# Pairing with a strand edge beside a greasy helical face

This target poses a mixed chemical problem. One part of the site is the open edge of a β-strand, whose backbone can hydrogen-bond with a strand from a partner. Beside it lies a greasy helical face, and around both are charged residues that reward opposite charges and punish like ones. A binder has to satisfy all three at once.

The target is an OmpA-like domain-containing protein from unclassified Paenibacillus. The binder is a minibinder of 83 residues. Structures and outcomes alike are computed, not measured: each effect comes from comparing how a structure prediction model scores the interfaces.

Target sequence: MDLDMALSWIVSHVFSEYPEAIRIEGHTGVDNTAMRALFAKSLFVLEAYHRKSWRQAGLLFDSVGYVVIRVDWENNQVTPIPRSIK

Starting binder: MSKPTIRFFFIAIPFNERAFRRWKKKWKRFRREVRSNPELSEEEKRERLRAFLREMVEAVTGAPVKVFETEEEEREFRRRLFQ

Predicted starting complex, target first:
């Protein structure tokens, strides 16, 4: 199974079934490199880093938030987060 | 006032590939059955497909799916989730 196609399938169907939706956000542990790579291949942009936000088995871990926006999905593009906001 | 904007939110720890394959087959059958049902209005068809899709994403990601209509809803949810 091509996992890149699986996430892309979900994104396209969510945007299709929710025409009003402007963004889809997913979260994973910072060390889940497989899921982070999958987000990156599916037009998602890393938008958030949450320190010690994830409790598992009594330990705290960092997590990250990835987002794809509708305009990027529609145009098959990636709009990066602005580095400077004035 | 301003039109609400929908934000689709999920938590994806590991992507369950086996669940995805199983649910993708279920989706194809379910969509065909819903779309061909003359007793359902177009709105009822849409709502059933949306509900099924949310259930599928929850099964594949192992986490609840949340759809937010306002930034305040999302901010409050995040505050609770990431504590």
């Amino acid at each position: 199974m091509d996992l890149d196609m699986a996430l892309s399938w979900i994104v396209s169907h969510v945007f299709s079934e929710y025409p009003e939706a402007i963004r889809i956000e997913g979260h994973t542990g910072v060390d889940n490199t497989a899921m982070r790579a999958l987000f990156a291949k599916s037009l998602f942009v890393l938008e958030a880093y949450h320190r010690k936000s994830w409790r598992q088995a009594g330990l705290l871990f960092d997590s990250v938030g990835y987002v794809v926006i509708r305009v990027d999905w529609e145009n098959n593009q990636v709009t990066p987060i602005p580095r400077s906001i004035k | 006032m301003s039109k609400p904007t929908i934000r689709f939110f999920f938590i994806a720890i590991p992507f369950n590939e086996r669940a995805f394959r199983r649910w993708k087959k279920k989706w194809k059958r379910f969509r065909r059955e819903v779309r061909s049902n003359p007793e359902l209005s177009e709105e009822e068809k849409r709502e059933r497909l949306r509900a099924f899709l949310r259930e599928m994403v929850e099964a594949v990601t192992g986490a609840p799916v949340k759809v937010f209509e306002t930034e305040e809803e999302e901010r409050e949810f995040r505050r609770r989730l990431f504590q």

In the starting model, the binder's first strand pairs with the target's strand from Arg23 to Thr28. Binder Phe15 and Phe20 sit against the greasy helices, around the target's Ala6 and Ile10. Binder Arg50 and Arg78 form salt bridges with the target's Glu20 and Glu25. This design is the first baseline.

## The pairing strand and the charged rim

Step 1 makes two replacements, Phe8Ile and Arg50His. The double variant binds the target far worse, probably. In the baseline, Phe8 sits on the pairing strand against the target's Val14, Tyr18 and Ile24, while Arg50, on helix 2, bonds to the backbone of Glu17 and forms a salt bridge with Glu20. The variant's pose is too uncertain to show what replaces these contacts, so the cause stays open. The baseline is unchanged.

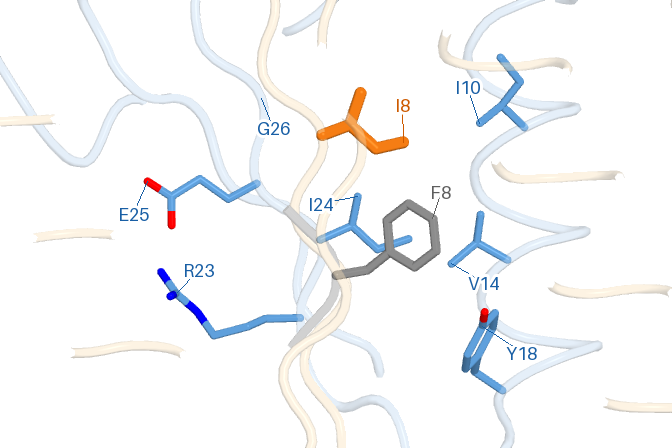
Phe8Ile, old side chain gray and new one orange, laid onto the earlier pose beside the target's Val14, Tyr18 and Ile24 in blue. Dashes in these pictures mark polar contacts in a single prediction; the text goes by what most predictions agree on, which may be fewer bonds.

Step 2 pairs Phe8Asn with Pro14His. Carrying them, the binder is predicted to form a weaker interaction with the target than the baseline does. Asn8 still meets Val14 and Tyr18 but loses Ile24, and the strand's backbone bonds to Arg23 and Glu25 remain. Residue 14, in the loop after the strand, only grazes the target either way. Nearby, binder Ile6 loses its backbone bond to Ile22. A polar asparagine probably suits this greasy patch poorly. The baseline stays.

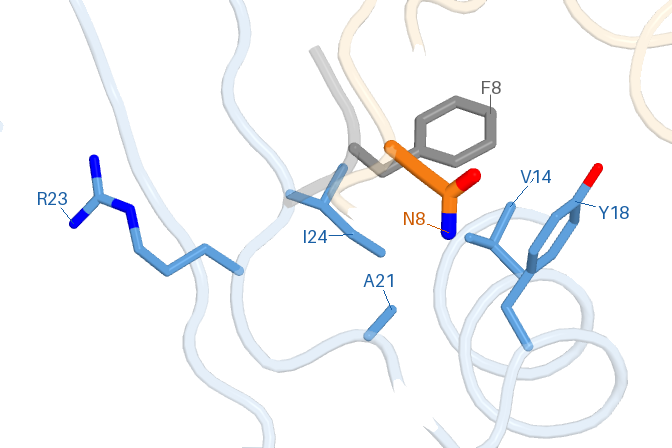
Phe8Asn beside the target's Val14, Tyr18 and Ile24.

Step 3 combines Lys24Val on helix 1 with Arg78Thr on helix 3. The predicted binding call against the target is a loss. Val24 still rests against the target's Trp9, as Lys24 did. Thr78, however, has no lasting contact, where Arg78 had a salt bridge with Glu25. Losing that charge pairing is a likely contributor, though the two replacements are not separated. Neither is kept.

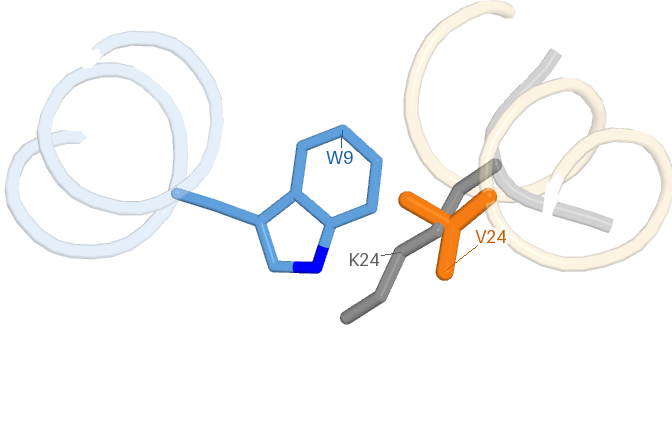
Lys24Val beside the target's Trp9.

Step 4 brings Ile13Asn, Lys24Met and Arg50His together. This variant binds the target worse, probably. Ile13, in the loop after the strand, gives up its contact with Trp54, and Asn13 merely brushes Asn32. Met24 stays against Trp9. His50 keeps its bond to the backbone of Glu17 and its contact with Tyr18, but not the salt bridge with Glu20. New salt bridges from binder Arg7 to Glu25 and Arg35 to Glu17 evidently do not make up the difference. The baseline holds.

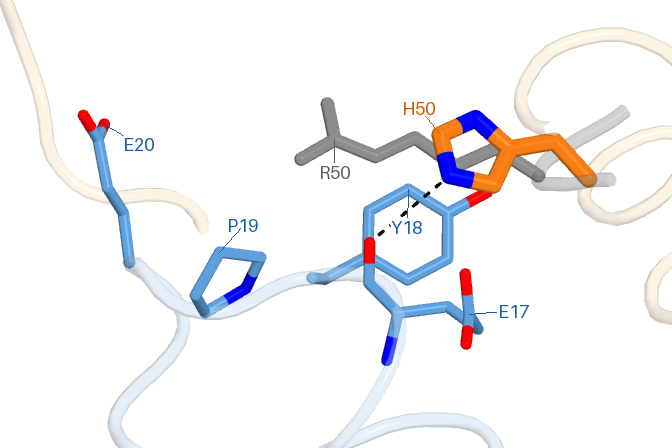
Arg50His beside the target's Glu17, Tyr18 and Glu20.

## The loops on either side of the strand

Step 5 joins Ile13Asn to Pro14Gly. With both, the binder is predicted to form a stronger interaction with the target than the baseline's. Asn13 trades firm contact with Trp54 for light touches on Asn32, Trp54 and Gln56, and Gly14 lightly meets Asn32 and Met35. Arg35 gains a salt bridge with Glu17, but so it did in step 4, so the contacts do not explain the result. Asn13 and Gly14 both join the baseline.

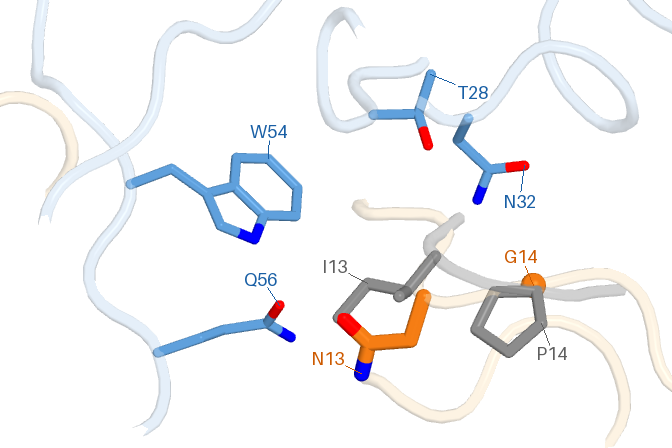
Ile13Asn and Pro14Gly beside the target's Asn32, Trp54 and Gln56.

Step 6 changes the loop before the strand, with Pro4Lys and Thr5Asp. The predicted binding call against the target is a gain. Lys4 lies only lightly against Glu20, as Pro4 did, and Asp5 keeps the contact with Ile22. Binder Arg7 now reaches Ile22 too, while Phe82 loses Ser53. Lysine's positive charge near Glu20 may help. Both replacements are carried forward.

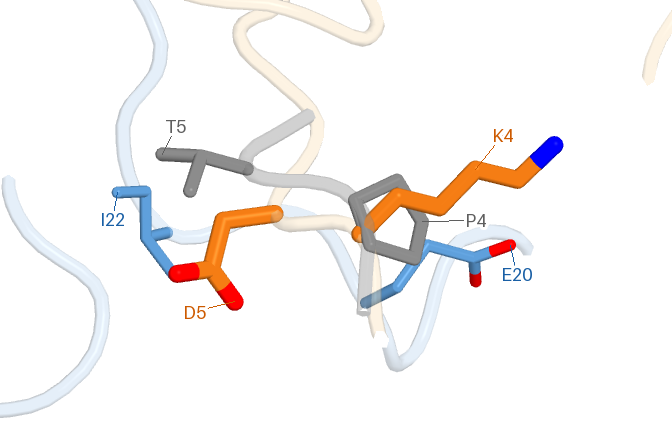
Pro4Lys and Thr5Asp beside the target's Glu20 and Ile22.

## Strand, helices and the Tyr18 corner

Step 7 applies Phe9His, Val60Ile and Val67Tyr. This triple variant binds the target worse, probably. His9, on the pairing strand, keeps its contact with Glu25 and hydrogen-bonds to His27, where Phe9 had packed. Ile60, on helix 2, gains contact with Ile10, and Tyr67 still meets Tyr18, as Val67 did. But Ile6 loses Tyr18 and Phe82 loses His27. Histidine's smaller, more polar ring may cover this stretch less well than phenylalanine. The baseline is unchanged.

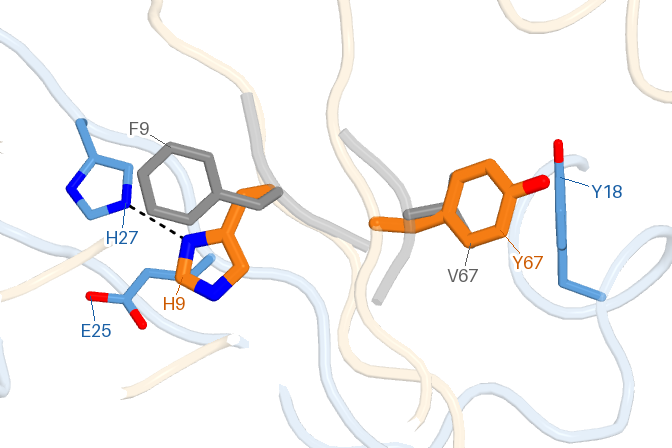
Phe9His and Val67Tyr beside the target's Tyr18, Glu25 and His27.

Step 8 tests Arg21Asn on helix 1 with Val57Ser on helix 2. Carrying them, the binder is predicted to form a weaker interaction with the target than the baseline's. Asn21 only skims Met1, against which Arg21 had rested, and Ser57 loses the light touch Val57 had on Ile10. Arg50 also loses both its bond to the backbone of Glu17 and its salt bridge with Glu20. Shorter side chains probably leave less contact here. Neither is kept.

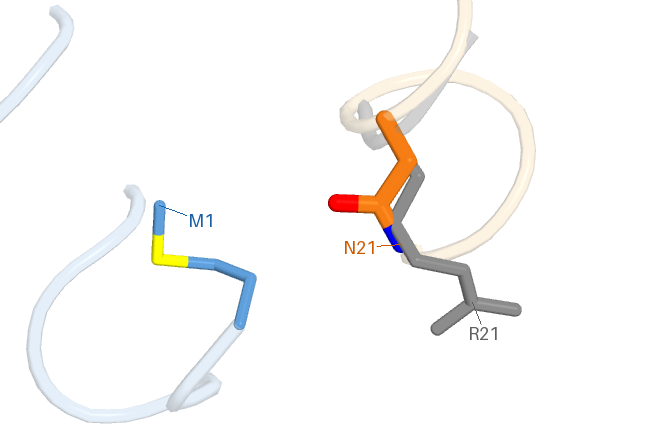
Arg21Asn beside the target's Met1.

Step 9 puts Phe8Ile together with Glu17Phe. The predicted binding call against the target is a gain. Ile8 keeps Tyr18 and Ile24, swaps Val14 for Ala21, and preserves the backbone bonds to Arg23 and Glu25. At the start of helix 1, Glu17 had touched only Leu3, while Phe17 meets Leu3 and Ala6. A greasy ring is likely a better match for these two than a charged acid, although the pair is not separated. Ile8 and Phe17 enter the baseline.

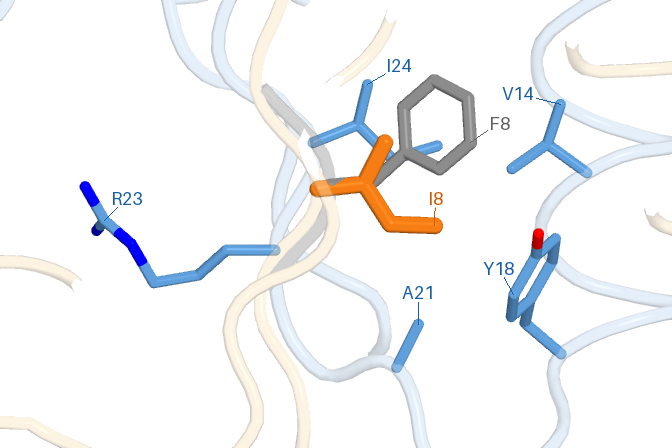
Phe8Ile beside the target's Tyr18, Ala21 and Ile24.

## Around Glu17 and the greasy helices

Step 10 tries Ile11Glu with Arg50His. This variant binds the target about equally, probably. Glu11, on the strand, rests against Trp54, where Ile11 had only grazed His27. His50 again gives up the salt bridge with Glu20 but keeps the backbone of Glu17 and its contact with Tyr18. Binder Arg31 gains a salt bridge with Glu17, which may offset the lost one. The baseline stays.

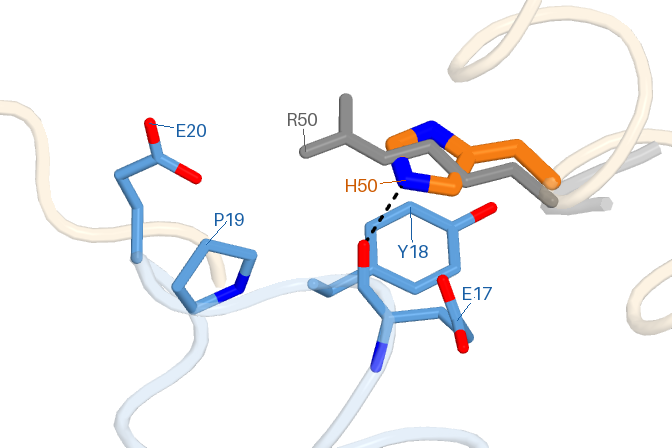
Arg50His beside the target's Glu17, Tyr18 and Glu20, in the background with Ile8 and Phe17.

Step 11 combines Phe20Ile, Leu53Ile and Glu74Gln. With all three, the binder is predicted to form a far weaker interaction with the target than the baseline's. Ile20, on helix 1, keeps Ala6 and gains Met1 but loses Trp9 and Ile10. Ile53 retains His13 and Glu17, and Gln74 hydrogen-bonds to Glu25, where Glu74 had placed a like charge. The smaller, non-aromatic side chain at 20 probably covers the greasy face less well. None is kept.

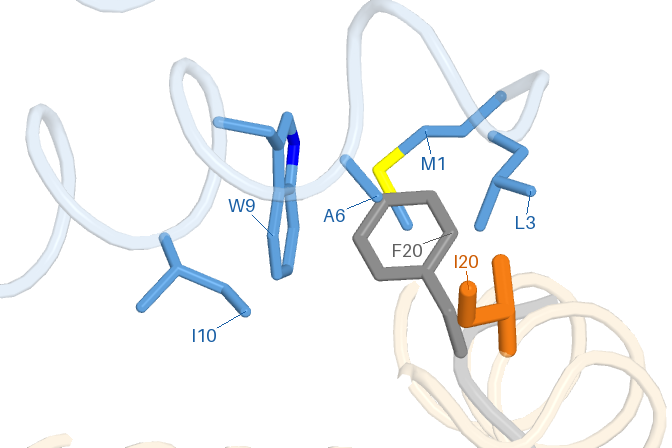
Phe20Ile beside the target's Met1, Ala6, Trp9 and Ile10.

Step 12 introduces Ile6Ala, Phe15Ser and Phe17Ile. The predicted binding call against the target is a large loss. Phe15 had filled a pocket of Ala6, Leu7, Ile10, Met35 and Leu38; Ser15 only skims Leu3. Ala6 of the binder keeps its backbone bonds to Glu20 and Ile22 but loses Tyr18, and Ile17 loses the target's Ala6. A small, polar serine probably cannot fill so greasy a pocket, though the other two may contribute. The baseline holds.

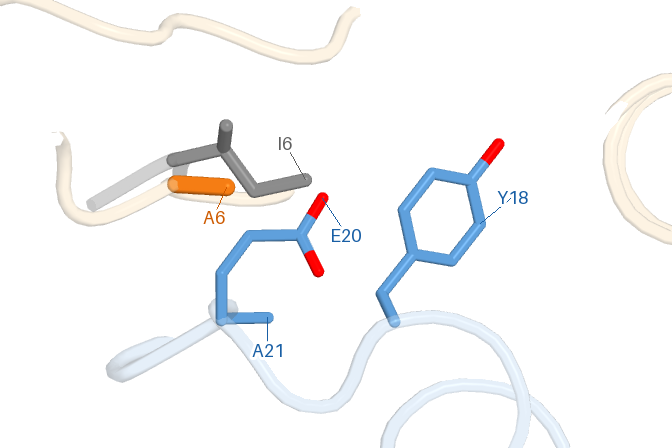
Ile6Ala beside the target's Tyr18, Glu20 and Ala21.

Step 13 pairs Arg50His with Val57Ile. This variant binds the target about equally, probably. His50 loses the salt bridge with Glu20 and keeps its other contacts, while Ile57 sits firmly against Ile10, which Val57 had only touched. The added greasy contact may balance the lost charge pairing. The baseline is unchanged.

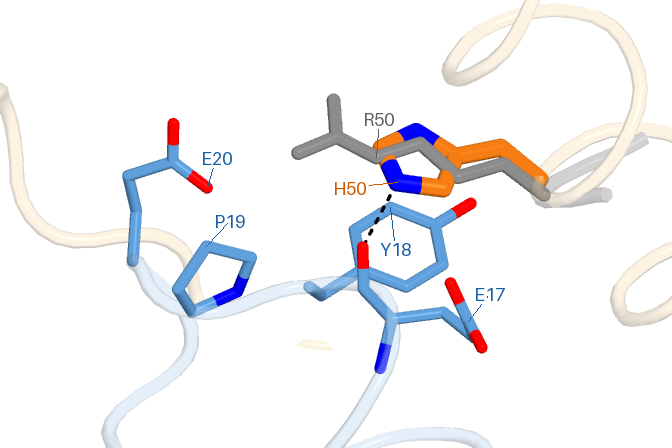
Arg50His, tested with Val57Ile, beside the target's Glu17, Tyr18 and Glu20.

## The charged strand end and helix 2

Step 14 makes three replacements, Arg7Lys, Lys28Leu and Arg78Lys. Carrying them, the binder is predicted to form a stronger interaction with the target than the baseline's. Lys7 keeps Ile22 and also lies along Arg23. Leu28, on helix 1, meets Trp9, where Lys28 had no lasting contact, and Lys78 keeps the salt bridge with Glu25. The new greasy contact at 28 is a plausible contributor, but the three are not separated. All three are carried forward.

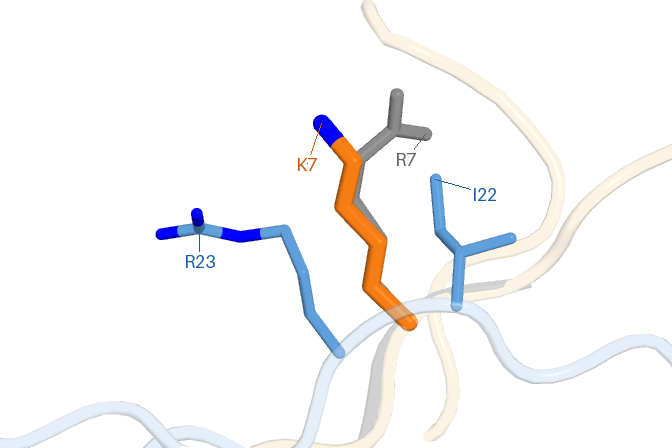
Arg7Lys beside the target's Ile22 and Arg23.

Step 15 tests Ile8Leu with Arg50His. The predicted binding call against the target is no change. Leu8 keeps Val14, Tyr18 and both backbone bonds but loses Ile24. His50 loses Glu20, though its own backbone now bonds to Tyr18. Leucine and isoleucine are similar in size and greasiness, which may be why little shifts. The baseline stays.

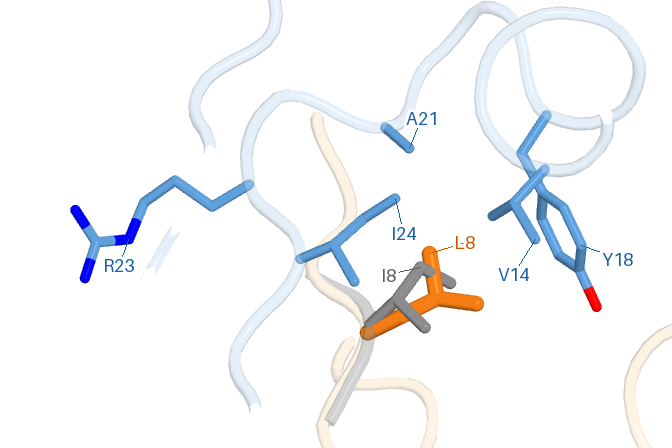
Ile8Leu beside the target's Val14, Tyr18 and Ile24.

Step 16 returns to Arg50His with Val57Ile, now on the newer baseline. This variant binds the target about equally, probably. As before, Ile57 gains Ile10 and His50 gives up Glu20, while binder Leu49 loses Glu17. The same trade-off probably applies. Neither is kept.

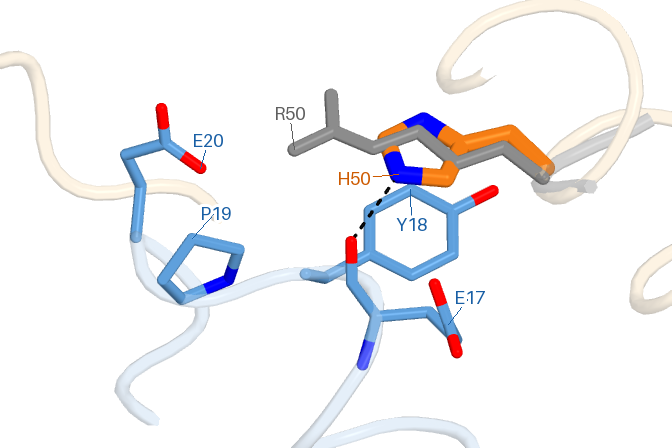
Arg50His beside the target's Glu17, Tyr18 and Glu20, in the background with Lys7, Leu28 and Lys78.

The overall best is therefore the baseline set in step 14, predicted to bind far better than the starting design.

Best design: MSKKDIKIFFIANGFNFRAFRRWKKKWLRFRREVRSNPELSEEEKRERLRAFLREMVEAVTGAPVKVFETEEEEREFKRRLFQ

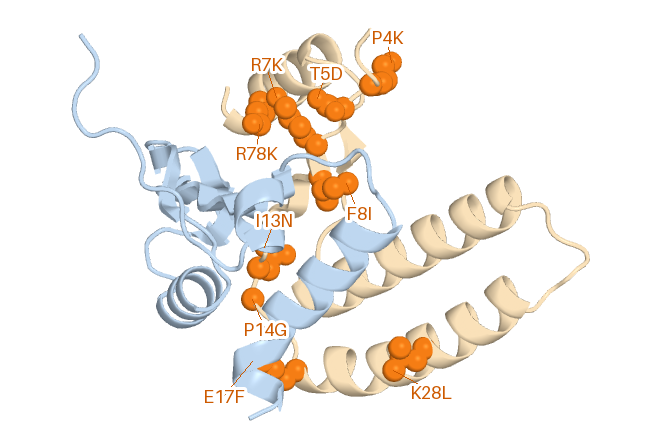
The whole complex, target pale blue and binder pale orange, with the side chains that differ from the start as orange spheres.

## What this target wants from a binder

The predictions favor a strand that pairs with the target's Arg23 to Thr28 and carries greasy side chains. At position 8, isoleucine and leucine look interchangeable, while asparagine came with a loss. Phenylalanine remains the choice at 9.

Against the greasy helices, they favor large aromatics at 15, 17 and 20, and a leucine at 28 to meet Trp9. Serine at 15 and isoleucine at 20 each came with large losses, though always in company.

Near Glu25, they favor a positive charge at 78: arginine and lysine both keep the salt bridge, and threonine does not. At 50, arginine or histidine can serve in the later backgrounds, provided the bond to the backbone of Glu17 survives. The same histidine came with losses in the original background, so context matters.

Some questions stay open. Asn13 appears in both a loss and a gain, and replacing Lys24 twice accompanied losses that its contact with Trp9 does not explain. The safest reading is to keep the greasy pocket filled, keep opposite charges facing the target's acids, and avoid small or polar side chains where the target is greasy.